# Side-chain swaps in an antibody Fv against a glutaredoxin-like protein

The target was a glutaredoxin-like protein from Desulfobulbales, possibly a single domain of it.

Target sequence: MSQVEKDISQQRQQPEIHLLTLSTCFFCSTLKRQLKEAGFQYSYTDLDLLPESERDKQIEELREFNPEESFPVIIIDNVAIVGYQEERIKKELGLS

Starting Fv, numbered sequentially along each chain: VH: EVQLVESGGGLVQPGGSLRLSCAASGFTFRWSDMTWVRQAPGKGLEWVSVIANPSNTYYADSVKGRFTISRHNSKNTLFLQMNSLRAEDTAVYYCARSGYRTGMDVWGQGTTVTVSS VL: DIQMTQSPSSLSASVGDRVTITCRASQSVSDYLNWYQQKPGKAPKLLIFAASNLHTGAPSRFSGSGSGTDFTLTISSLQPEDFATYYCQQAYSGLPFTFGQGTKLEIK

Here is the predicted structure of the unmutated complex.
């Protein structure tokens, strides 16, 4: 397998990951570091750093599945996990 | 104004129990991770426990199974239930709030727990 | 657990001196390293977060540097109110949090 083929194969195996986080949240920071150390690419939005109107809009959009405003929320290929559910997150990422 | 005020410290015999409280004001309590840190007389700082949302809790090995951290979000109150107390639990207990990048940016004044026969 | 070792354990210095305190982690904590100042009978106060960021209200003579395992707190020109005990603390994904043993800064 050429280096180009290995790089493409590895990139295609990675899930799409987006985090909804708070900049002050310990487990949000923990999750970001764990993902980076495991070599996953991810994007994130720190809700508490957004302008108030955009923050409130995003909280409202989450209300149906996150009524307690629990963070982090990790979205893996459109599957949302609310809170730092370590074992479930590892399972969805193939790390356990 | 952001404030944390601890209470509930006192003198207790080994094997006894105490419940510490931390009253919070001036910030969105339910979004904040809250921490207990203790300091034995003449010693350095020792992390005890953290509680974050949704309800994840973690404990130092020295207190696992004996201490329980909890919170009542609608009353802006953090708790530490301390059971099976030992002499080495003697310390000033501080509550603290996580700030940006998890630096503890607000601390209470501390409450003193003394475990002695 | 991640162990944090501060050096020196104590030092004496004069007003106006440049002071350097170091902190070493037993494994990488990236930039998740905080510094606190504590005066006798008082709660700690946050000085530096994320290795190098000055906390709001902390004097500009304080600075932090480092990443990974080796970190430094510097006071560029010591003032009378800076005589205190200083603690580093890792806030990395490793639980529990751990503090260094402290560095007591005394007047010479």
């Amino acid at each position: 397998m050429s280096q180009v083929e290995k790089d493409i194969s590895q990139q295609r195996q990675q899930p799409e990951i987006h985090l909804l986080t708070l900049s002050t949240c310990f487990f949000c920071s923990t999750l970001k570091r764990q993902l980076k150390e495991a070599g996953f690419q991810y994007s994130y939005t720190d809700l508490d750093l957004l302008p108030e109107s955009e923050r409130d809009k995003q909280i409202e959009e989450l209300r149906e599945f996150n009524p307690e405003e629990s963070f982090p929320v990790i979205i893996i290929d459109n599957v949302a996990i609310v809170g730092y559910q370590e074992e479930r997150i590892k399972k969805e990422l193939g790390l356990s | 104004e952001v404030q944390l005020v601890e209470s509930g410290g006192g003198l207790v015999q080994p094997g006894g129990s105490l419940r510490l409280s931390c009253a919070a004001s001036g910030f969105t309590f339910r979004w904040s991770d809250m921490t207990w840190v203790r300091q034995a007389p003449g010693k350095g700082l020792e992390w005890v426990s953290v509680i974050a949302n949704p309800s994840n809790t973690y404990y130092a090995d020295s207190v696992k199974g004996r201490f329980t951290i909890s919170r009542h979000n609608s009353k802006n109150t953090l708790f530490l239930q301390m059971n099976s107390l030992r002499a080495e639990d003697t310390a000033v207990y501080y509550c603290a709030r996580s700030g940006y990048r998890t630096g503890m940016d607000v601390w209470g004044q501390g409450t003193t727990v003394t475990v002695s026969s | 657990d991640i162990q944090m070792t501060q050096s020196p354990s104590s030092l004496s210095a004069s007003v106006g001196d440049r002071v350097t305190i170091t902190c070493r982690a037993s494994q990488s904590v990236s930039d998740y390293l905080n510094w606190y100042q504590q005066k006798p009978g008082k709660a700690p106060k946050l000085l530096i977060f994320a290795a190098s960021n000055l906390h709001t209200g902390a004097p500009s003579r304080f600075s932090g540097s480092g990443s990974g395992t080796d970190f430094t707190l510097t006071i560029s020109s010591l003032q009378p109110e800076d005589f205190a005990t200083y603690y580093c603390q890792q806030a990395y994904s490793g639980l529990p949090f751990t503090f260094g043993q402290g560095t007591k800064l005394e007047i010479k």

Nothing here was measured; every structure and every effect on binding is a prediction.

## Heavy-chain P54->I, Y58->N, S98->K and light-chain Y32->F

In the starting design, our first reference, heavy-chain P54 rested on target S70, Y58 lay against target F27, and S98 grazed target T24. Light-chain Y32 met target R33.

Relative to the reference, these swaps made a poorer predicted binder and were dropped. The mutant could not be placed reliably on the target, leaving no contacts to explain why.

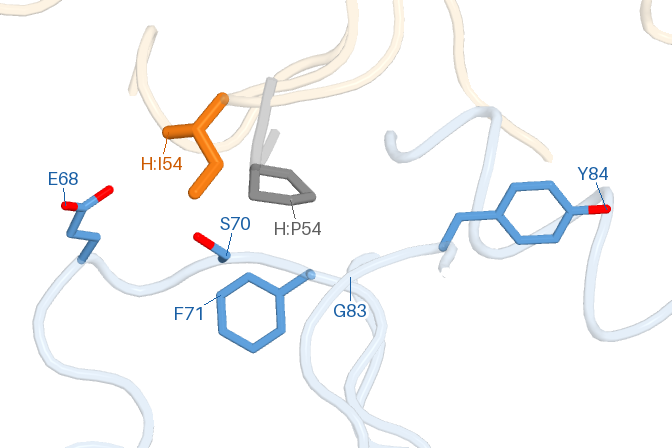
Heavy-chain P54->I near target S70, F71 and G83, with the old side chain gray, the new one orange and target residues blue. These views use one predicted model apiece and draw its polar contacts as dashes; the description keeps to bonds found in a majority of the models.

## Heavy-chain D33->G, Y58->W and S98->D

Heavy-chain D33 hydrogen-bonded to the backbone of target F26, while Y58 and S98 touched target F27 and T24, respectively.

The swaps hindered predicted binding and were discarded. No dependable pose emerged. Glycine cannot replace aspartate's side-chain bond, but any of the three could have been responsible.

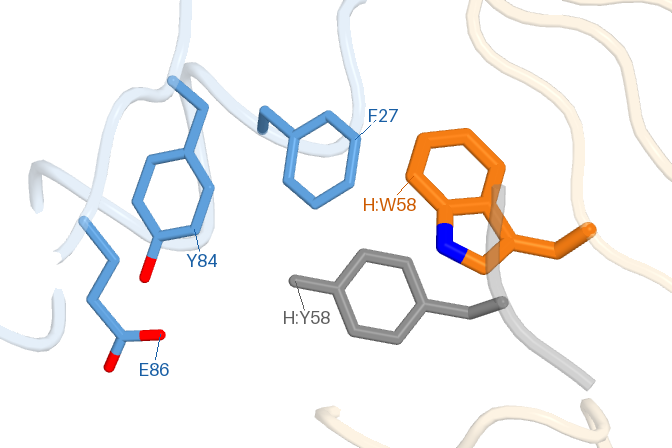
Heavy-chain Y58->W beside target F27, Y84 and E86.

## Heavy-chain D33->E, A52->I, N56->V and Y58->F

This mutant lengthened heavy-chain D33, the partner of target F26, and changed A52, N56 and Y58, which all bordered target F27.

There was reason to expect weaker binding, so the reference stood. The pose was uncertain; remodelling so much around one ring may have spoiled the fit.

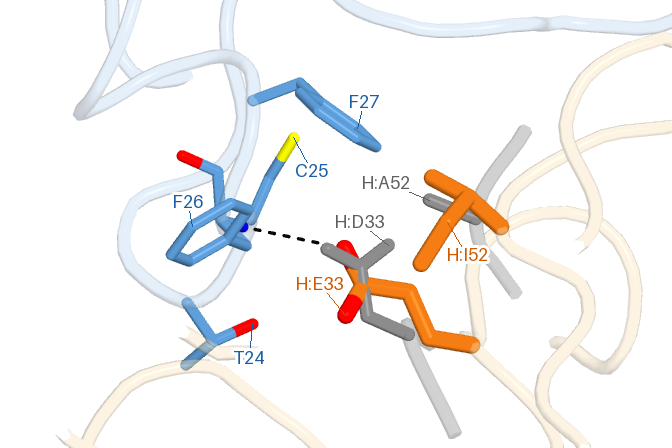
Heavy-chain D33->E and A52->I near target C25, F26 and F27.

## Heavy-chain P54->Y

Heavy-chain P54, in CDR-H2, had only target S70 to lean on.

The P54->Y mutant was a stronger predicted binder and became the reference. Tyrosine kept that contact, reached target V82, G83 and Q85, and hydrogen-bonded to Q85. Its long ring and polar tip probably suited a neighbouring loop that proline had left unused.

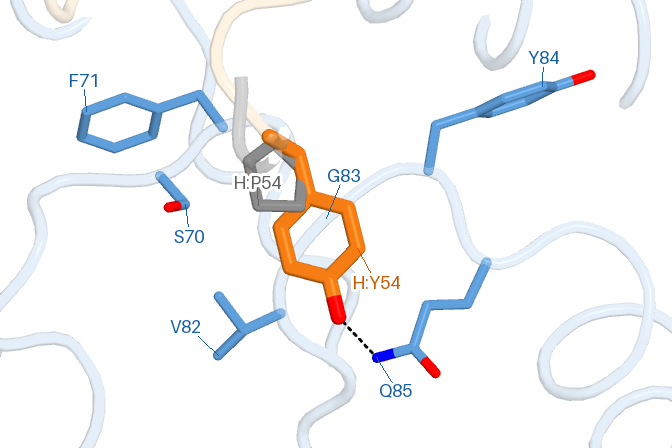
Heavy-chain P54->Y among target S70, V82, G83 and Q85.

## Heavy-chain N53->G

Next door, heavy-chain N53 hydrogen-bonded to the backbone of target F71.

With N53->G, the binder was predicted to hold the target far less firmly, so asparagine stayed. No trustworthy pose remained. Glycine removes the whole side chain and loosens the backbone, so it may have unsettled CDR-H2 beyond the loss of one bond.

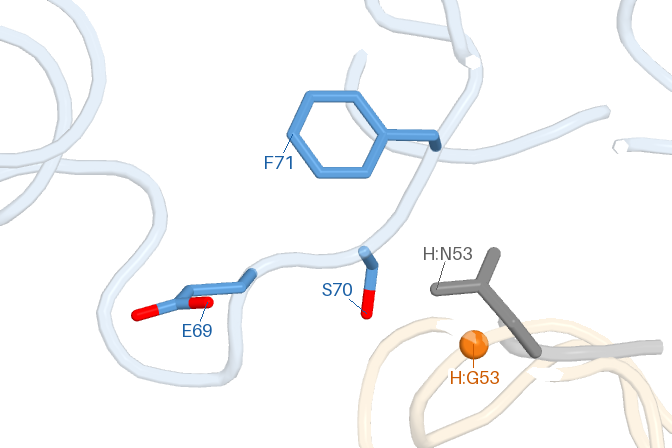
Heavy-chain N53->G next to target E69, S70 and F71.

## Heavy-chain D33->E, Y54->P, S55->R and light-chain L95->P

Heavy-chain D33 bonded to target F26, Y54 reached across to target Q85, and S55 had no lasting contact. Light-chain L95 brushed target F27.

Applied together, the swaps were predicted to benefit binding, and all entered the reference. Heavy-chain E33 lay against target C25, F26 and F27 and bonded to the backbones of both phenylalanines. These begin a helix, where free amide groups welcome a carboxylate, and glutamate's extra length probably helped it reach them.

The restored heavy-chain P54 had no steady contact, but its neighbour R55 took over target Q85, and light-chain P95 settled on target F27. Elsewhere in the heavy chain, N73 gained a bond to target E68, Y100 met target F26, and N53 lost its bond to target F71. No single swap could claim the gain.

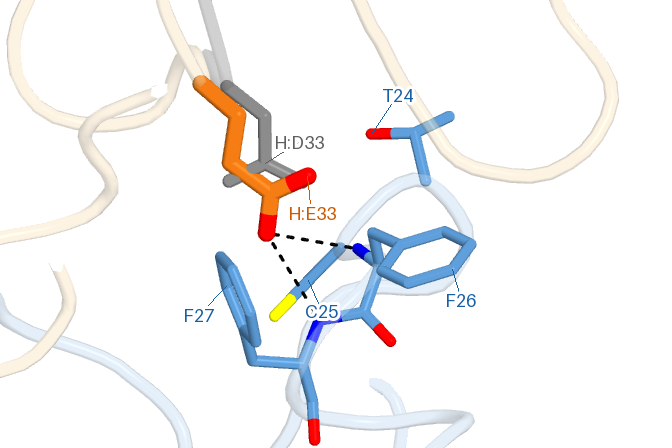
Heavy-chain D33->E beside target T24, C25, F26 and F27.

## Heavy-chain A52->V, R55->S and light-chain V29->I, F97->M

Heavy-chain A52 and R55 touched target F27 and Q85, respectively. Light-chain F97 lay against target F26, and V29 had no steady partner.

Against the reference, this was a far poorer predicted binder and was set aside. Without a credible pose, crowding at target F27 and losing an aromatic partner for target F26 were only possibilities.

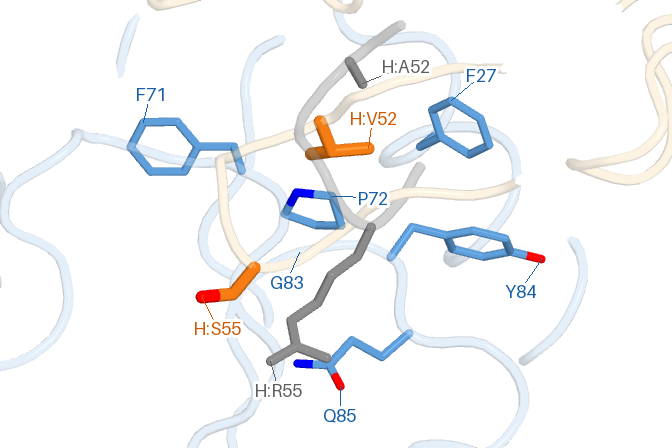
Heavy-chain A52->V and R55->S near target F27, Y84 and Q85.

## Heavy-chain N56->T

Heavy-chain N56 now rested on target Y84 and hydrogen-bonded to its backbone.

N56->T helped predicted binding and was carried forward. Threonine preserved both interactions and added target F27, although heavy-chain W31 lost touch with target F71. A hydroxyl for the backbone and a methyl for the nearby ring plausibly suited this partly polar, partly aromatic spot.

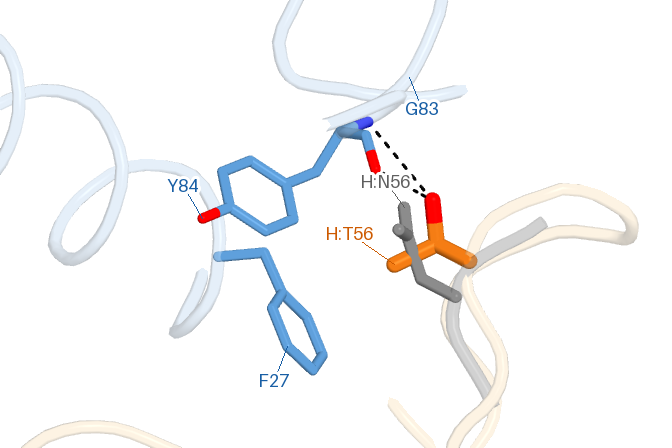
Heavy-chain N56->T with target F27, G83 and Y84.

## Heavy-chain E33->A, A52->I and light-chain Y92->R

Heavy-chain E33 gripped the backbone of target F26 and F27, with A52 beside the latter. Light-chain Y92 skimmed target F26 and R33.

Much weaker binding was expected, and the swaps were rejected. The pose was unreliable. Alanine cannot make glutamate's bonds, isoleucine needs more room, and arginine might repel target R33, but these effects could not be separated.

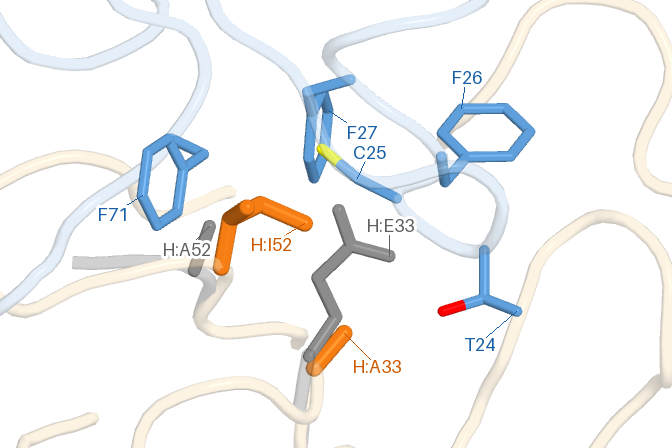
Heavy-chain E33->A and A52->I, laid onto the earlier design's pose, near target C25, F26 and F27.

## Heavy-chain S98->L and light-chain H55->Q, A91->I

Neither heavy-chain S98 nor light-chain H55 had a steady target contact, and light-chain A91 only grazed target F26.

This mutant was a stronger predicted binder and became the reference. Heavy-chain L98 pressed against target F26, while Y100 lost its contact there. Light-chain Q55 still had no partner, and I91 remained marginal. Leucine covering a greasy ring was the likeliest explanation, though it was never tested alone.

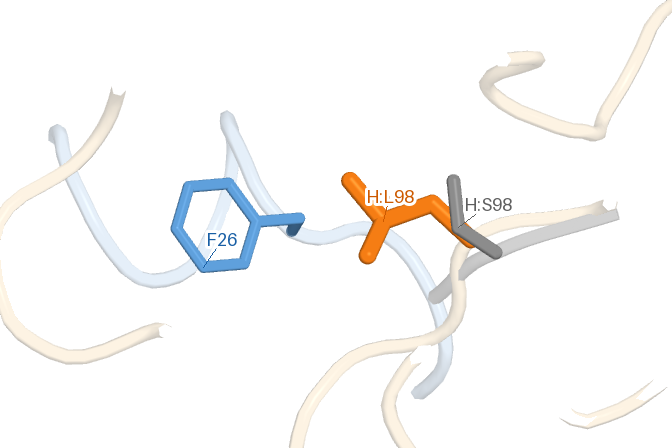
Heavy-chain S98->L beside target F26.

## Light-chain N53->S

Light-chain N53, in CDR-L2, made no lasting contact with the target.

With N53->S, the modelled binder held on about as firmly, and the reference stayed. Serine made no contact either, presumably being too distant to matter. Heavy-chain R55 gained a hydrogen bond to target Q85 without evident benefit.

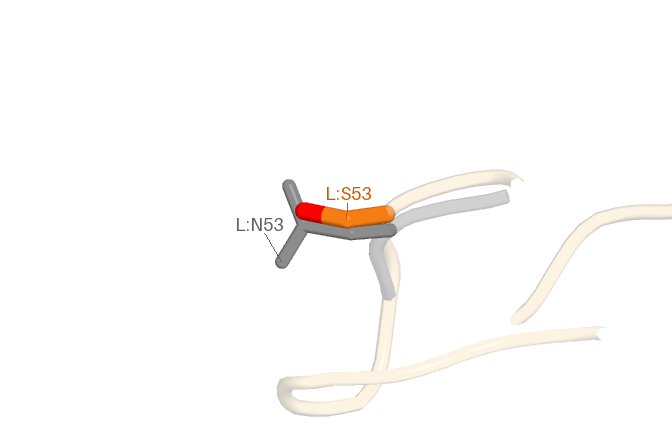
Light-chain N53->S, with no target residue close enough to draw.

## Heavy-chain R30->K, R55->Y, Y100->F and light-chain F97->I

Heavy-chain R30 formed a salt bridge with target E69, and R55 touched target Q85. Heavy-chain Y100 lay on target T24 and S29, bonding backbone to backbone with T24. Light-chain F97 met target F26.

The combination was predicted to be detrimental and was not kept. Heavy-chain K30 retained the salt bridge, and F100 retained the backbone bond but no longer packed against target T24. Heavy-chain Y55 and light-chain I97 lost their contacts. These losses apparently outweighed new contacts from heavy-chain Y58 to target Y84 and light-chain Y92 to target R33.

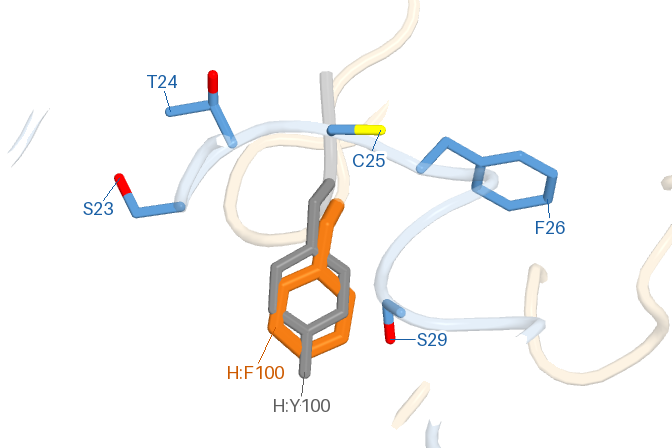
Heavy-chain Y100->F near target T24, F26 and S29.

## Heavy-chain E33->Y, L98->V, Y100->L and light-chain P95->N

All four residues surrounded the start of the target helix. Heavy-chain E33 bonded to its backbone, L98 covered target F26, and Y100 met target T24 and S29. Light-chain P95 touched target F27.

The swaps made a far poorer predicted binder than the reference and were dropped. No convincing pose was found. Putting a bulky ring in place of the carboxylate was one plausible cause among several.

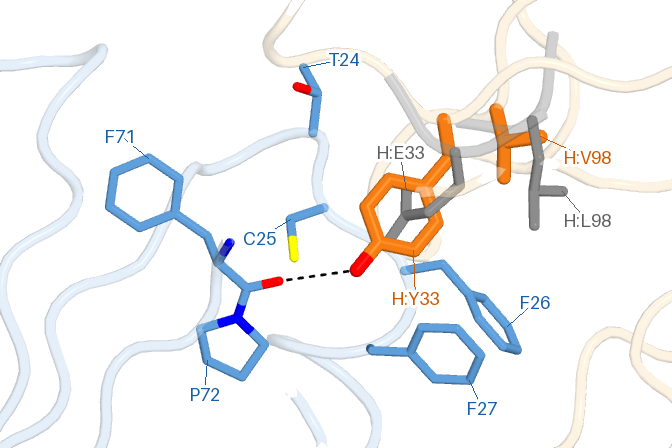
Heavy-chain E33->Y and L98->V around target C25, F26 and F27.

## Heavy-chain Y58->F

Heavy-chain Y58 lay against target F27 and hydrogen-bonded to target E86.

Y58->F was essentially neutral for predicted binding, so tyrosine stayed. Phenylalanine kept the ring contact and lost the bond. That suggested the hydroxyl added little, perhaps because water serves the glutamate equally well.

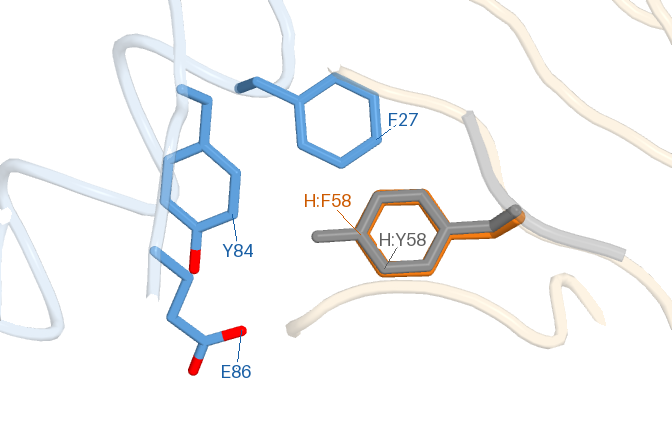
Heavy-chain Y58->F with target F27, Y84 and E86.

## Light-chain S93->A

Light-chain S93, in CDR-L3, made glancing contact with target R33.

S93->A was expected to make binding neither stronger nor weaker and was not adopted. Alanine just brushed target T30 and R33, consistent with a rim position where little depended on the hydroxyl.

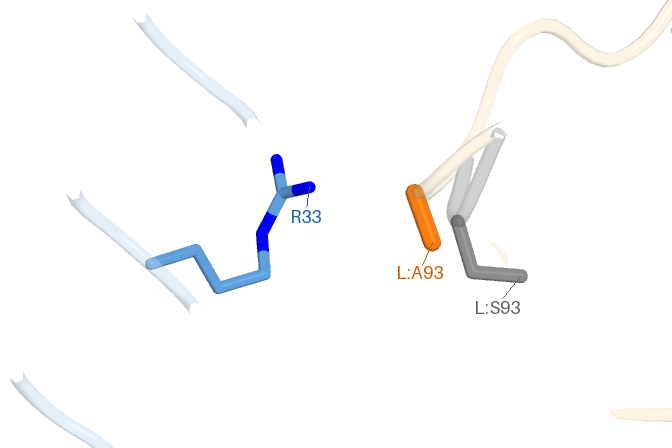
Light-chain S93->A near target R33.

## Heavy-chain E33->L

Heavy-chain E33 nestled against target C25, F26 and F27, bonding to the backbones of the last two.

The E33->L mutant was a far weaker predicted binder, and glutamate stayed. Leucine still touched both phenylalanines but lost the bonds and target C25. Heavy-chain V50 and L98 also lost their contacts with target F27 and F26, respectively, though Y100 regained F26.

This single swap was the clearest evidence for the carboxylate. Despite the greasy surroundings, the target backbone apparently needed a hydrogen-bond acceptor.

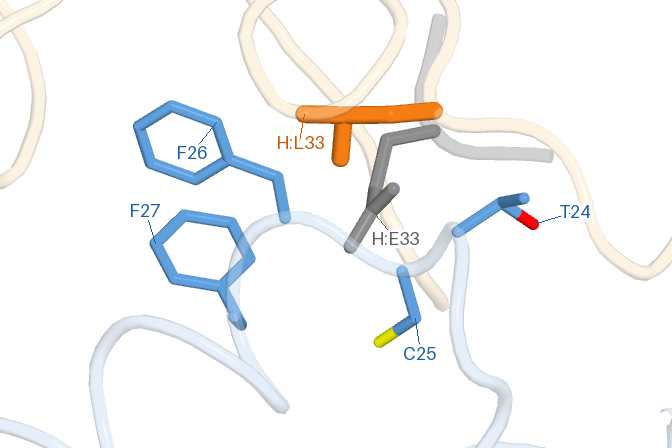
Heavy-chain E33->L beside target C25, F26 and F27.

## Light-chain G94->S

Light-chain G94 sat at the fringe of target F26.

With G94->S, the predicted hold was about as firm, and the reference stood. Serine stayed at the fringe, while light-chain S93 gained a hydrogen bond to target R33. Such a peripheral bond was probably worth little.

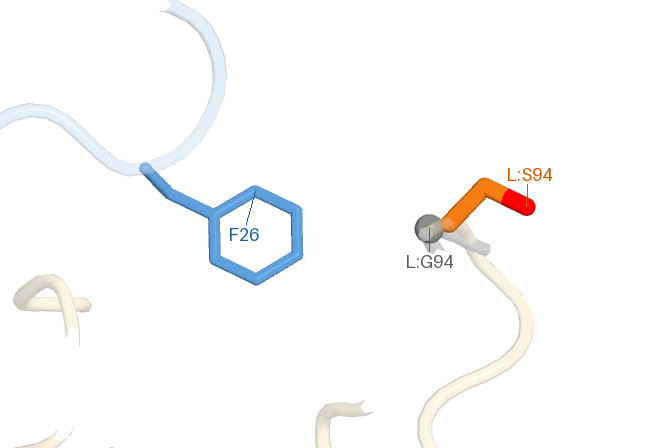
Light-chain G94->S near target F26.

## Heavy-chain A52->I, T56->I, Y100->L and light-chain Y92->D

Heavy-chain A52 and T56 touched target F27, with T56 also meeting and bonding to target Y84. Heavy-chain Y100 lay on target T24 and S29, and light-chain Y92 grazed target R33.

The swaps were predicted to be highly detrimental and were discarded. Yet contacts appeared: light-chain D92 formed a salt bridge with target R33, heavy-chain I52 added target Y84, and heavy-chain L100 met target F26 while keeping its backbone bond. Heavy-chain I56, however, shifted toward target G83 and Q85, losing F27 and the bond to Y84, and heavy-chain R55 left target Q85. Extra bulk may have distorted CDR-H2, though the contacts did not fully explain so large a drop.

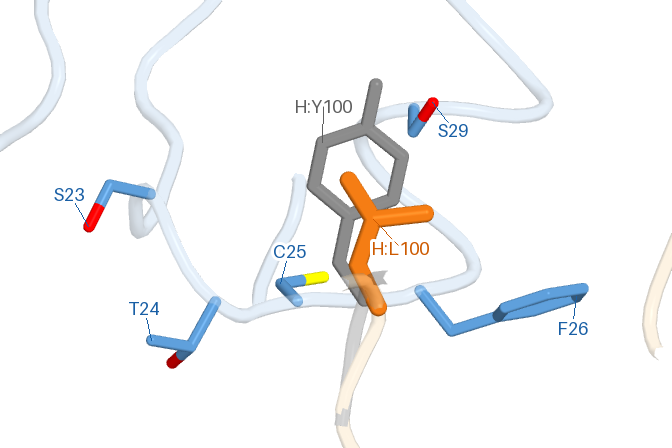
Heavy-chain Y100->L near target T24, F26 and S29.

## What this target wants

The best design carried heavy-chain D33->E, S55->R, N56->T and S98->L with light-chain H55->Q, A91->I and L95->P. It had a confidently modelled interface and far better predicted binding than the start.

Final Fv: VH: EVQLVESGGGLVQPGGSLRLSCAASGFTFRWSEMTWVRQAPGKGLEWVSVIANPRTTYYADSVKGRFTISRHNSKNTLFLQMNSLRAEDTAVYYCARLGYRTGMDVWGQGTTVTVSS VL: DIQMTQSPSSLSASVGDRVTITCRASQSVSDYLNWYQQKPGKAPKLLIFAASNLQTGAPSRFSGSGSGTDFTLTISSLQPEDFATYYCQQIYSGPPFTFGQGTKLEIK

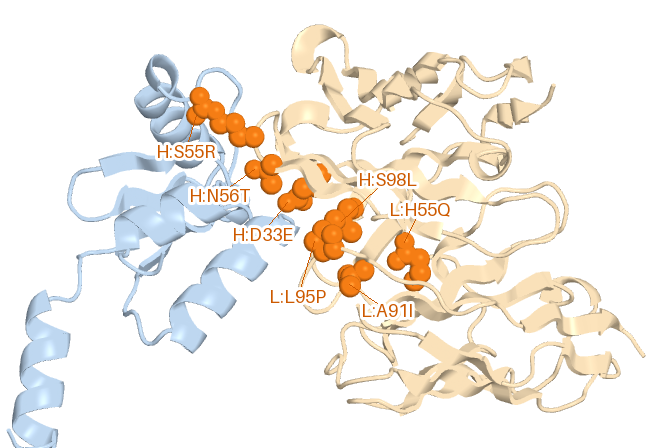
The final complex, with the target pale blue, the binder pale orange and side chains that differ from the start as orange spheres.

The predictions favored a binder built around target F26 and F27, with heavy-chain E33 bonding to their backbone and nonpolar groups covering their rings. Heavy-chain L98 and light-chain F97 served F26. Heavy-chain V50, A52 and the ring at 58, plus light-chain P95, served F27. Heavy-chain T56 added a small, partly polar link to target Y84.

Around that core, the favored design kept heavy-chain R30 and W31 at target E69, N53 at target S70, R55 at target Q85, and Y100 along target T24 and S29. Of these, only heavy-chain N53 was swapped alone.

The predictions argued against leucine at heavy-chain 33 and glycine at heavy-chain 53. Enlarging heavy-chain A52 or replacing light-chain F97 also looked risky, though both were tried only alongside other swaps. Extra polar contacts at the rim, such as those to target R33, brought no evident gain.